A binder at this site has to cover hydrophobic and aromatic side chains while accommodating the charged ones beside them, which are mostly acidic but include arginine. The target is a toxin from Bacteroidota, or possibly one domain of it.

Target sequence: MNCKFLSVATFDRELKRLSKKYKSLKKDIENLKAEIEINPLLGTDLGEGYKKMRLEIASKNKGKRGGGRVITHEVLVNVNEEDETRNILFAVIYDKSEYDTVDMDIVKEIVQEYYSE

Starting minibinder: SERARIRAERFRLIRQLARILERVIRRANAQAGEPQEFHLSNGIIYTQAINERLLEMFESDEDKTGATDEELVAIIDALREVLMQLLYRRPQ

Backbone model:
Amino acid sequence: MNCKFLSVATFDRELKRLSKKYKSLKKDIENLKAEIEINPLLGTDLGEGYKKMRLEIASKNKGKRGGGRVITHEVLVNVNEEDETRNILFAVIYDKSEYDTVDMDIVKEIVQEYYSE
Amino acid sequence: SERARIRAERFRLIRQLARILERVIRRANAQAGEPQEFHLSNGIIYTQAINERLLEMFESDEDKTGATDEELVAIIDALREVLMQLLYRRPQ
Repeated sequence: MNCKFLSVATFDRELKRLSKKYKSLKKDIENLKAEIEINPLLGTDLGEGYKKMRLEIASKNKGKRGGGRVITHEVLVNVNEEDETRNILFAVIYDKSEYDTVDMDIVKEIVQEYYSE
Repeated sequence: SERARIRAERFRLIRQLARILERVIRRANAQAGEPQEFHLSNGIIYTQAINERLLEMFESDEDKTGATDEELVAIIDALREVLMQLLYRRPQ
């Protein structure tokens, strides 16, 4: 099964900001991508193709609970064909020490704007 | 040029953020029954009216705003801050 990873501009901006705080973060995201490729059931299913993924942030301080979170939206394209592909859109990234949860209605607005372009 | 490409990317990001915020702030105002204000860390009070002006200013790819590169970055940071306040804001 092919995987294609995409990201919205707001995700990219937040990843850049957080990468200044956590030097491991780009590698942590690559590790998450690898886990997603291996396990199609990874993460908490939020419905309508949305998932909440735990993101381990290797460079966080000792004693911190939880790492980060990533919200994805997945679409299956070329269904039942040789080039069937999981398109995985990275929509939101956040640090659990900054925020506990996110408003999914707003996440959906971010994703809808991405697909309308 | 590289500068022109980066400016165009920033224009697109500003439009994308402002379009998201237009729908989200309108919903928040309706839910509250009154205009909402978003207090930014730099002291600016962000509102629906400001968001509408940004949509007007950045509606085309044509760079007619007169904004400096630093001003574009500041606008993006402000829009991101409002969006983050809304992401973690829930009705009681």

All structures and outcomes here are computed rather than measured, with each mutant judged by how a model scores its interface.

At the start, the binder's first helix lays Ile20 and Val24 against target Ile110 and Ile106, while its arginines pair with target Glu109 and Glu113. The third helix and the following loop reach target Arg13, Glu14 and residues from Tyr94 to Ile106.

## Mutant 1: position 89

Lysine in place of the binder's Arg89 gives a predicted gain. The arginine in this loop only grazes target Asp103, whereas lysine rests against target Thr101 and forms a backbone-to-backbone hydrogen bond with it. Charge is unchanged, so better seating of the loop is the likely cause. This mutant becomes the incumbent, the design on which further edits are made.

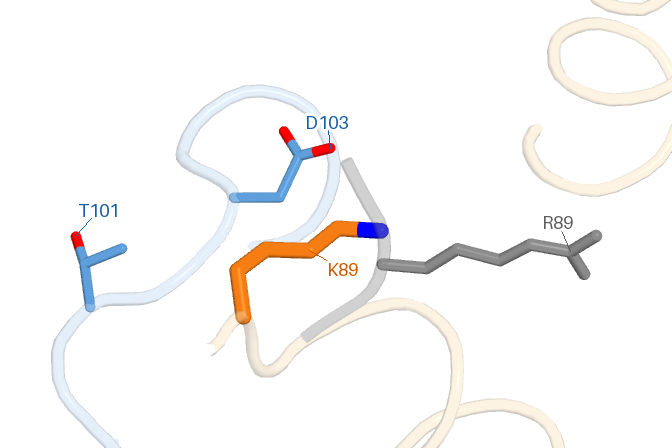
Lysine (orange) in place of Arg89 (gray), with target Thr101 and Asp103 in blue. Dashes in these pictures mark polar contacts in a single prediction; the text counts only contacts that most of the models share.

## Mutant 2: position 88

With lysine in place of binder Tyr88, predicted affinity falls. The tyrosine lies against target Val92, Tyr94, Tyr99 and Val102 and hydrogen-bonds to the backbone of Ile93. Lysine retains only Tyr99, suggesting that a slender, charged chain covers this hydrophobic patch poorly. Tyrosine stays.

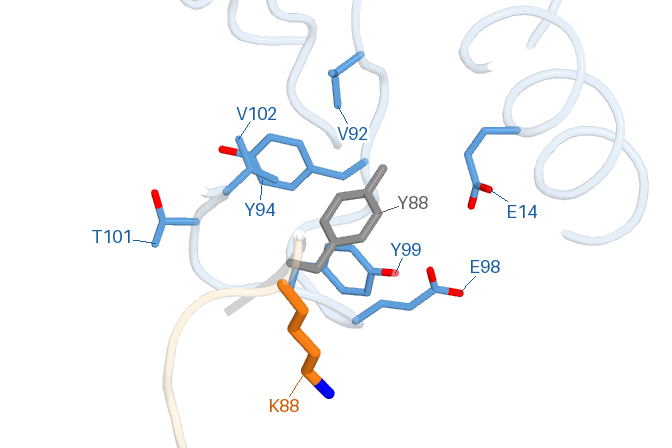
Lysine in place of Tyr88, with target Val92, Tyr94, Tyr99 and Val102.

## Mutant 3: positions 16 and 20

Isoleucine in place of Gln16 and valine in place of Ile20, both in the binder's first helix, make predicted binding weaker. Position 16 loses target Glu113 but keeps Glu117. Valine reaches the same target residues as Ile20, though binder Leu83 parts from target Ile110. Looser packing may outweigh a new salt bridge from binder Arg12 to target Glu117, but neither edit can be blamed individually, and both are dropped.

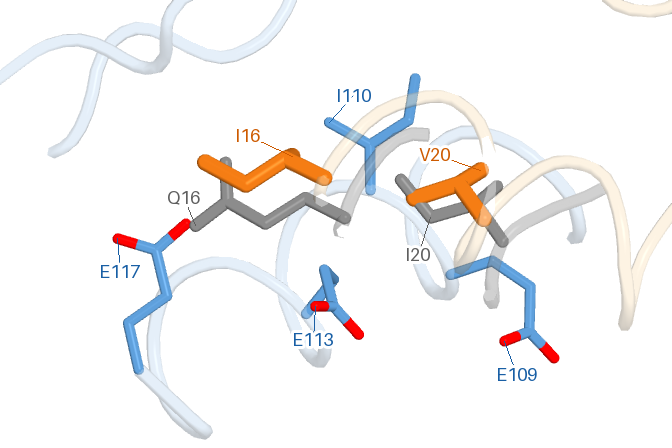
Isoleucine in place of Gln16 and valine in place of Ile20, with target Glu109, Ile110, Glu113 and Glu117.

## Mutant 4: positions 17 and 27

A binder with phenylalanine in place of Leu17 and glutamine in place of Arg27 is inferior by the score. The ring makes fuller contact with target Thr10, but neutral glutamine gives up the salt bridge to target Glu109. The lost charge pair plausibly costs more than the ring adds. The incumbent stands.

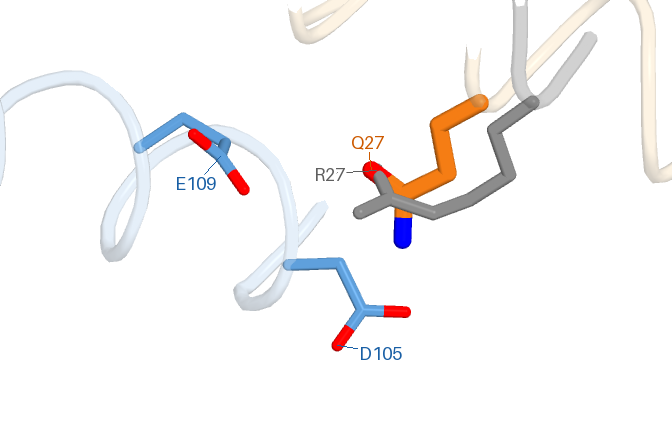
Glutamine in place of Arg27, with target Asp105 and Glu109.

## Mutant 5: positions 16 and 89

Histidine in place of Gln16, together with serine in place of Lys89, brings a large predicted loss. In the incumbent, these binder residues meet target Glu113 and Glu117, and Thr101, respectively. The mutant cannot be placed reliably on the target, so contacts offer no explanation. Neither edit is kept.

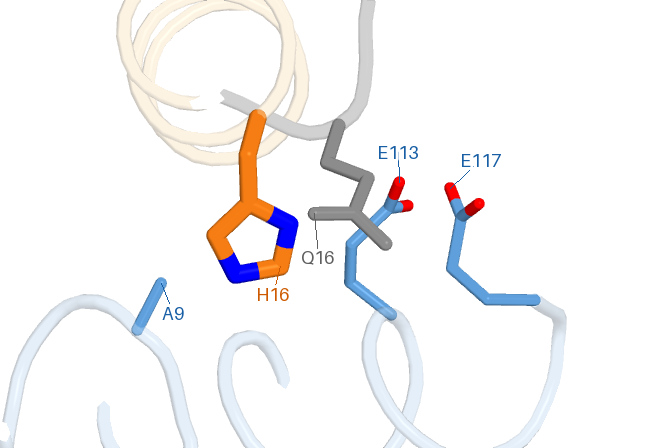
Histidine in place of Gln16, with target Ala9, Glu113 and Glu117.

## Mutant 6: position 88

With isoleucine in place of binder Tyr88, predicted affinity decreases sharply, and the edit is discarded. No trustworthy bound structure emerges. Hydrophobicity alone appears insufficient here, perhaps because a short, branched chain cannot span the target's Val92, Tyr94, Tyr99 and Val102 as a ring does.

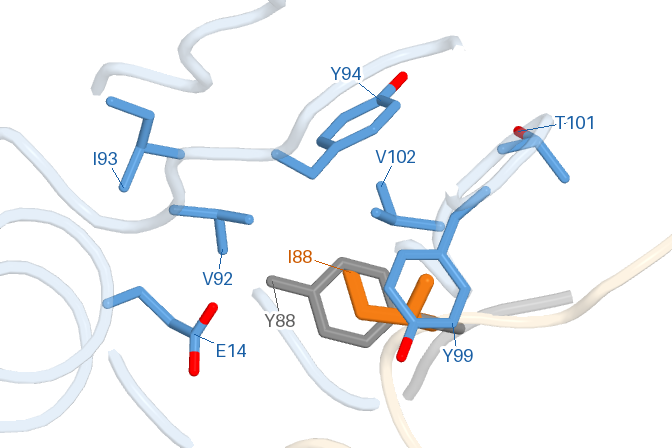
Isoleucine in place of Tyr88, with target Val92, Tyr94, Tyr99 and Val102.

## Mutant 7: position 84

Phenylalanine in place of Met84, in the binder's third helix, makes predicted binding much stronger. Methionine touches target Glu14, and the ring keeps that contact while adding Thr10. A flat, rigid side chain probably fits well against the nonpolar parts of these residues, which lie one helical turn apart. Phe84 joins Lys89 in the incumbent.

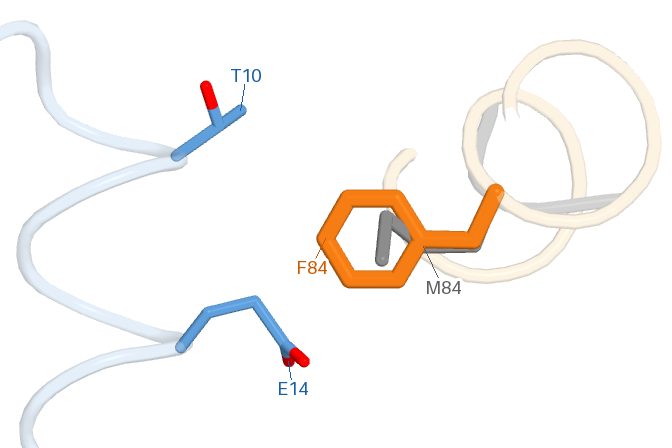
Phenylalanine in place of Met84, with target Thr10 and Glu14.

## Mutant 8: position 19

Tyrosine in place of binder Arg19 causes a steep fall in predicted affinity. Tyrosine still leans on target Glu113 but cannot reproduce the salt bridge. Binder Ile20, Leu83 and Phe84 also lose contact with target Glu109, Ile110 and Thr10, respectively, so the charge pair may help position both helices. Arginine stays.

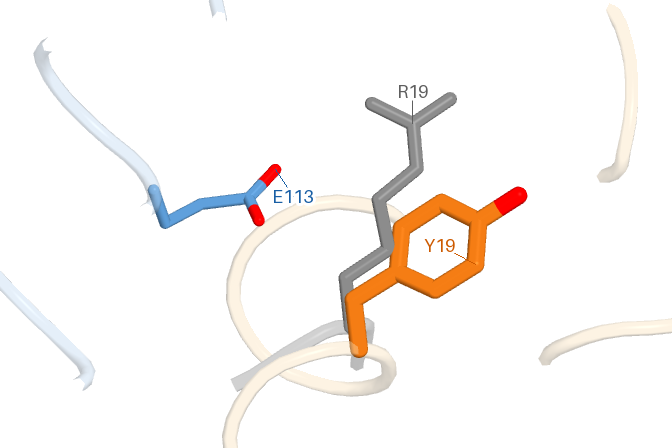
Tyrosine in place of Arg19, with target Glu113.

## Mutant 9: position 65

Serine in place of Thr65 leaves predicted binding about the same. Neither side chain in this binder loop makes lasting contact with the target, consistent with the neutral result. The incumbent keeps threonine.

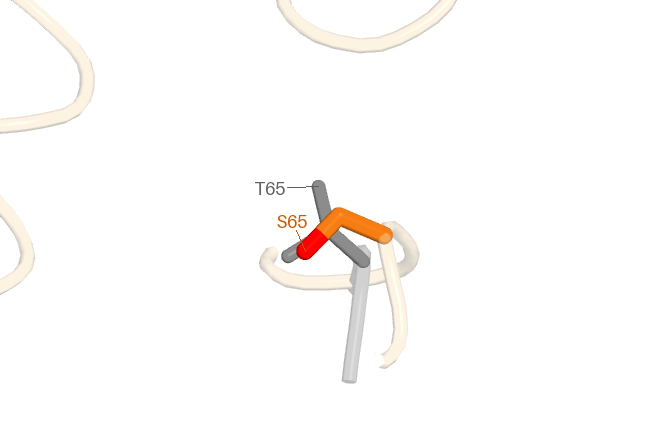
Serine in place of Thr65, with no target residue near enough to be drawn.

## Mutant 10: positions 83 and 89

Combining tryptophan in place of Leu83 with tyrosine in place of Lys89 yields a binder far inferior by the score. In the incumbent, Leu83 sits against target Ile110, and the Lys89 backbone hydrogen-bonds to target Asp100 and Thr101. Extra bulk could disturb either spot, but the modelled complex is too uncertain to tell. Both edits are dropped.

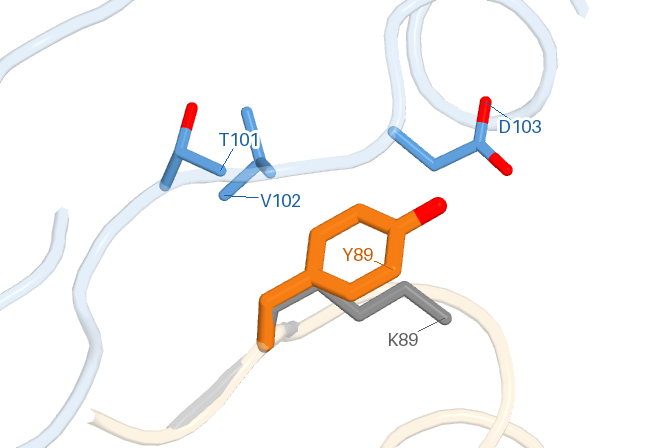
Tyrosine in place of Lys89, with target Thr101, Val102 and Asp103.

## Mutant 11: position 84

Tryptophan in place of binder Phe84 produces a large predicted loss. The indole hydrogen-bonds to target Glu14 and touches Tyr99, but abandons the packing against Thr10 and Glu14. It seems too large to sit where phenylalanine does, and the new hydrogen bond does not compensate. Phe84 remains.

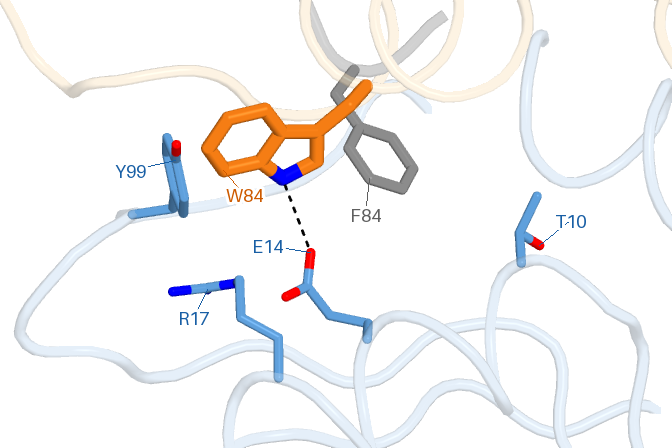
Tryptophan in place of Phe84, with target Thr10, Glu14, Arg17 and Tyr99.

## Mutant 12: positions 24 and 88

With tyrosine in place of Val24 and isoleucine in place of Tyr88, predicted binding is much weaker. Binder Tyr24 adds contact with target Asp105 and a hydrogen bond to Glu109, while binder Ile88 holds only target Tyr99. The binder shifts: its Arg27 gains salt bridges to target Asp103 and Asp105, but its Arg19 leaves Glu113 and its Ile20 leaves Ile110. Since Ile88 already fares badly alone, the effect of Tyr24 is unclear. Neither is kept.

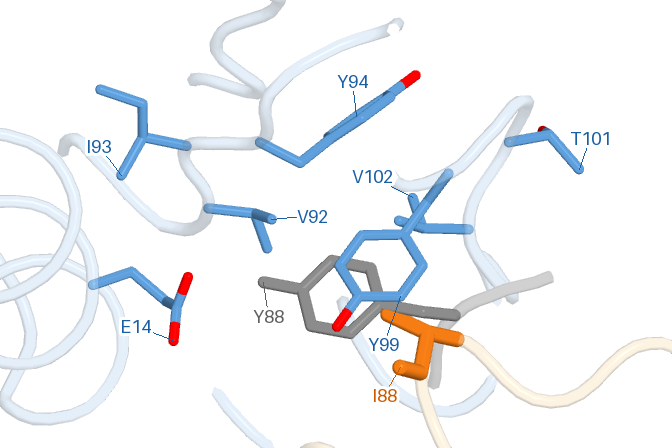
Isoleucine in place of Tyr88 in the double mutant, with target Val92, Tyr94, Tyr99 and Val102.

## Mutant 13: positions 80 and 86

When the third helix takes glutamine in place of Arg80 and methionine in place of Leu86, predicted affinity rises. Binder Arg80 holds a positive charge close to target Arg13, whereas glutamine keeps the contact and adds a hydrogen bond. Position 86 only brushes target Asp103 and Ile106 before and after. Relief of repulsion is a reasonable inference, although the edits are not separated. Both enter the incumbent.

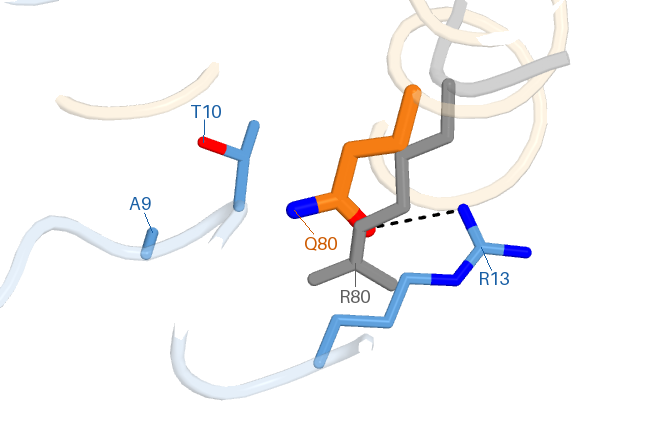
Glutamine in place of Arg80, with target Ala9, Thr10 and Arg13.

## Mutant 14: positions 80 and 88

Phenylalanine in place of both Gln80 and Tyr88 increases predicted affinity. Binder Phe80 forfeits the hydrogen bond to target Arg13 but spreads across Ala9, Thr10 and Arg13, and binder Asp77 forms a salt bridge with that arginine. Binder Phe88 loses the hydrogen bond to target Ile93, keeps the hydrophobic patch and adds Glu14. Broader packing apparently repays the lost bonds, though each ring's share is unknown. Both are carried forward.

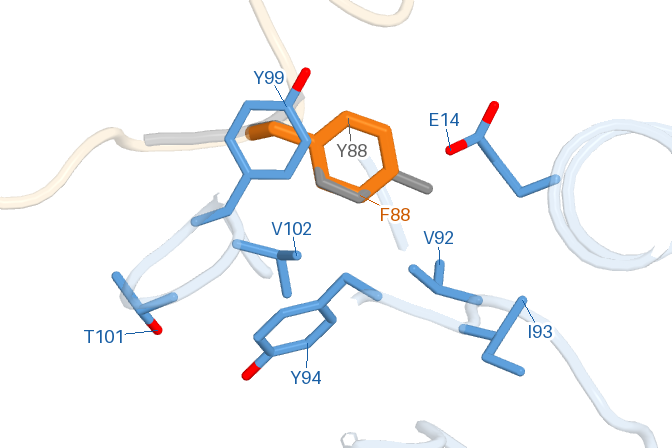
Phenylalanine in place of Tyr88, with target Glu14, Val92, Ile93, Tyr94, Tyr99 and Val102.

## Mutant 15: positions 80 and 88

Methionine in place of Phe80 and arginine in place of Phe88 give a predicted loss. Methionine misses target Ala9, and arginine, like lysine earlier, retains only target Tyr99. Binder Phe84 also loses target Thr10 and Arg13, and binder Lys89 its backbone bond to Asp100. Uncovering the hydrophobic patch probably contributes, and the incumbent keeps both rings.

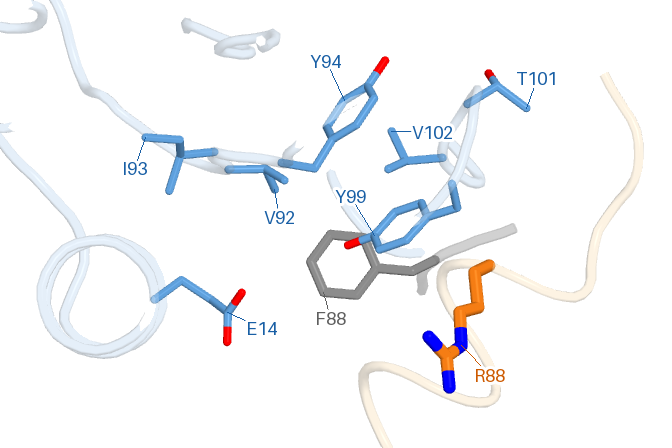
Arginine in place of Phe88, with target Glu14, Val92, Tyr94, Tyr99 and Val102.

## Mutant 16: positions 83 and 87

With tyrosine in place of Leu83 and methionine in place of Leu87, the binder's predicted affinity falls a long way. Tyrosine keeps target Ile110 and adds Thr10, while methionine preserves the contacts with target Val92, Val102 and Ile106 and the backbone bond to Asp103. Binder Phe88 and Lys89 lose packing against target Glu14 and Thr101, respectively, but these changes hardly explain so large a drop. Both leucines stay.

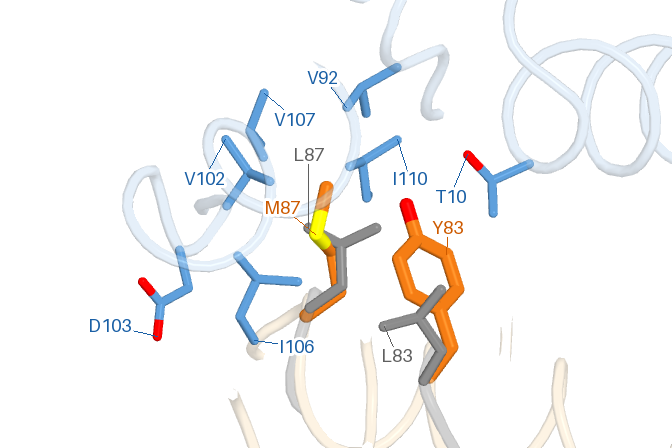
Tyrosine in place of Leu83 and methionine in place of Leu87, with target Thr10, Val92, Val102, Asp103, Ile106 and Ile110.

## The best design and what the predictions favor

Mutant 14 is the best of the series and far superior to the start by the score. It differs from the start by Phe80, Phe84, Met86, Phe88 and Lys89, and its interface is predicted with confidence.

Final sequence: SERARIRAERFRLIRQLARILERVIRRANAQAGEPQEFHLSNGIIYTQAINERLLEMFESDEDKTGATDEELVAIIDALFEVLFQMLFKRPQ

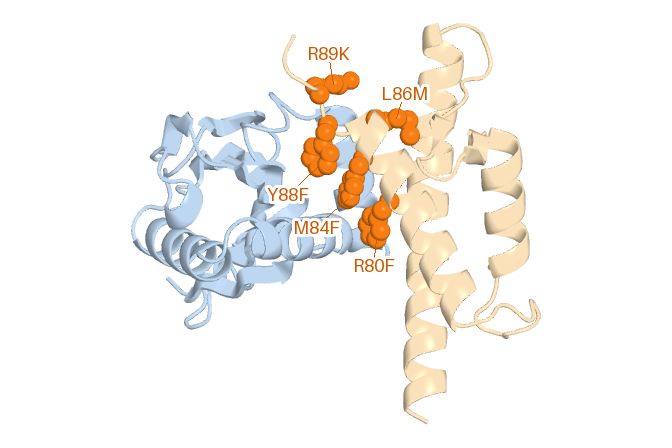
The whole final complex, with the target in pale blue, the binder in pale orange and side chains that differ from the start as orange spheres.

The predictions favor phenylalanines at binder positions 80 and 84, against the target helix bearing Thr10 and Arg13. The evidence is clearest at 84, where both methionine and tryptophan fare much worse. Position 88 calls for an aromatic ring over target Val92, Tyr94, Tyr99 and Val102, and a hydroxyl appears dispensable. Binder Ile20, Val24, Leu83 and Leu87 cover the surface around target Ile106 and Ile110, while the backbones of Leu87 and Lys89 bond to the target loop from Asp100 to Asp103.

Around this packing, the predictions favor complementary charge: binder Arg19, Arg23 and Arg27 facing target Glu109 and Glu113, and binder Asp77 facing target Arg13. They argue against removing the salt bridge at 19 and against lysine or isoleucine at 88. With less certainty, because those edits come in pairs, they also disfavor arginine at 80 or 88, a neutral residue at 27 and a bulky ring at 83.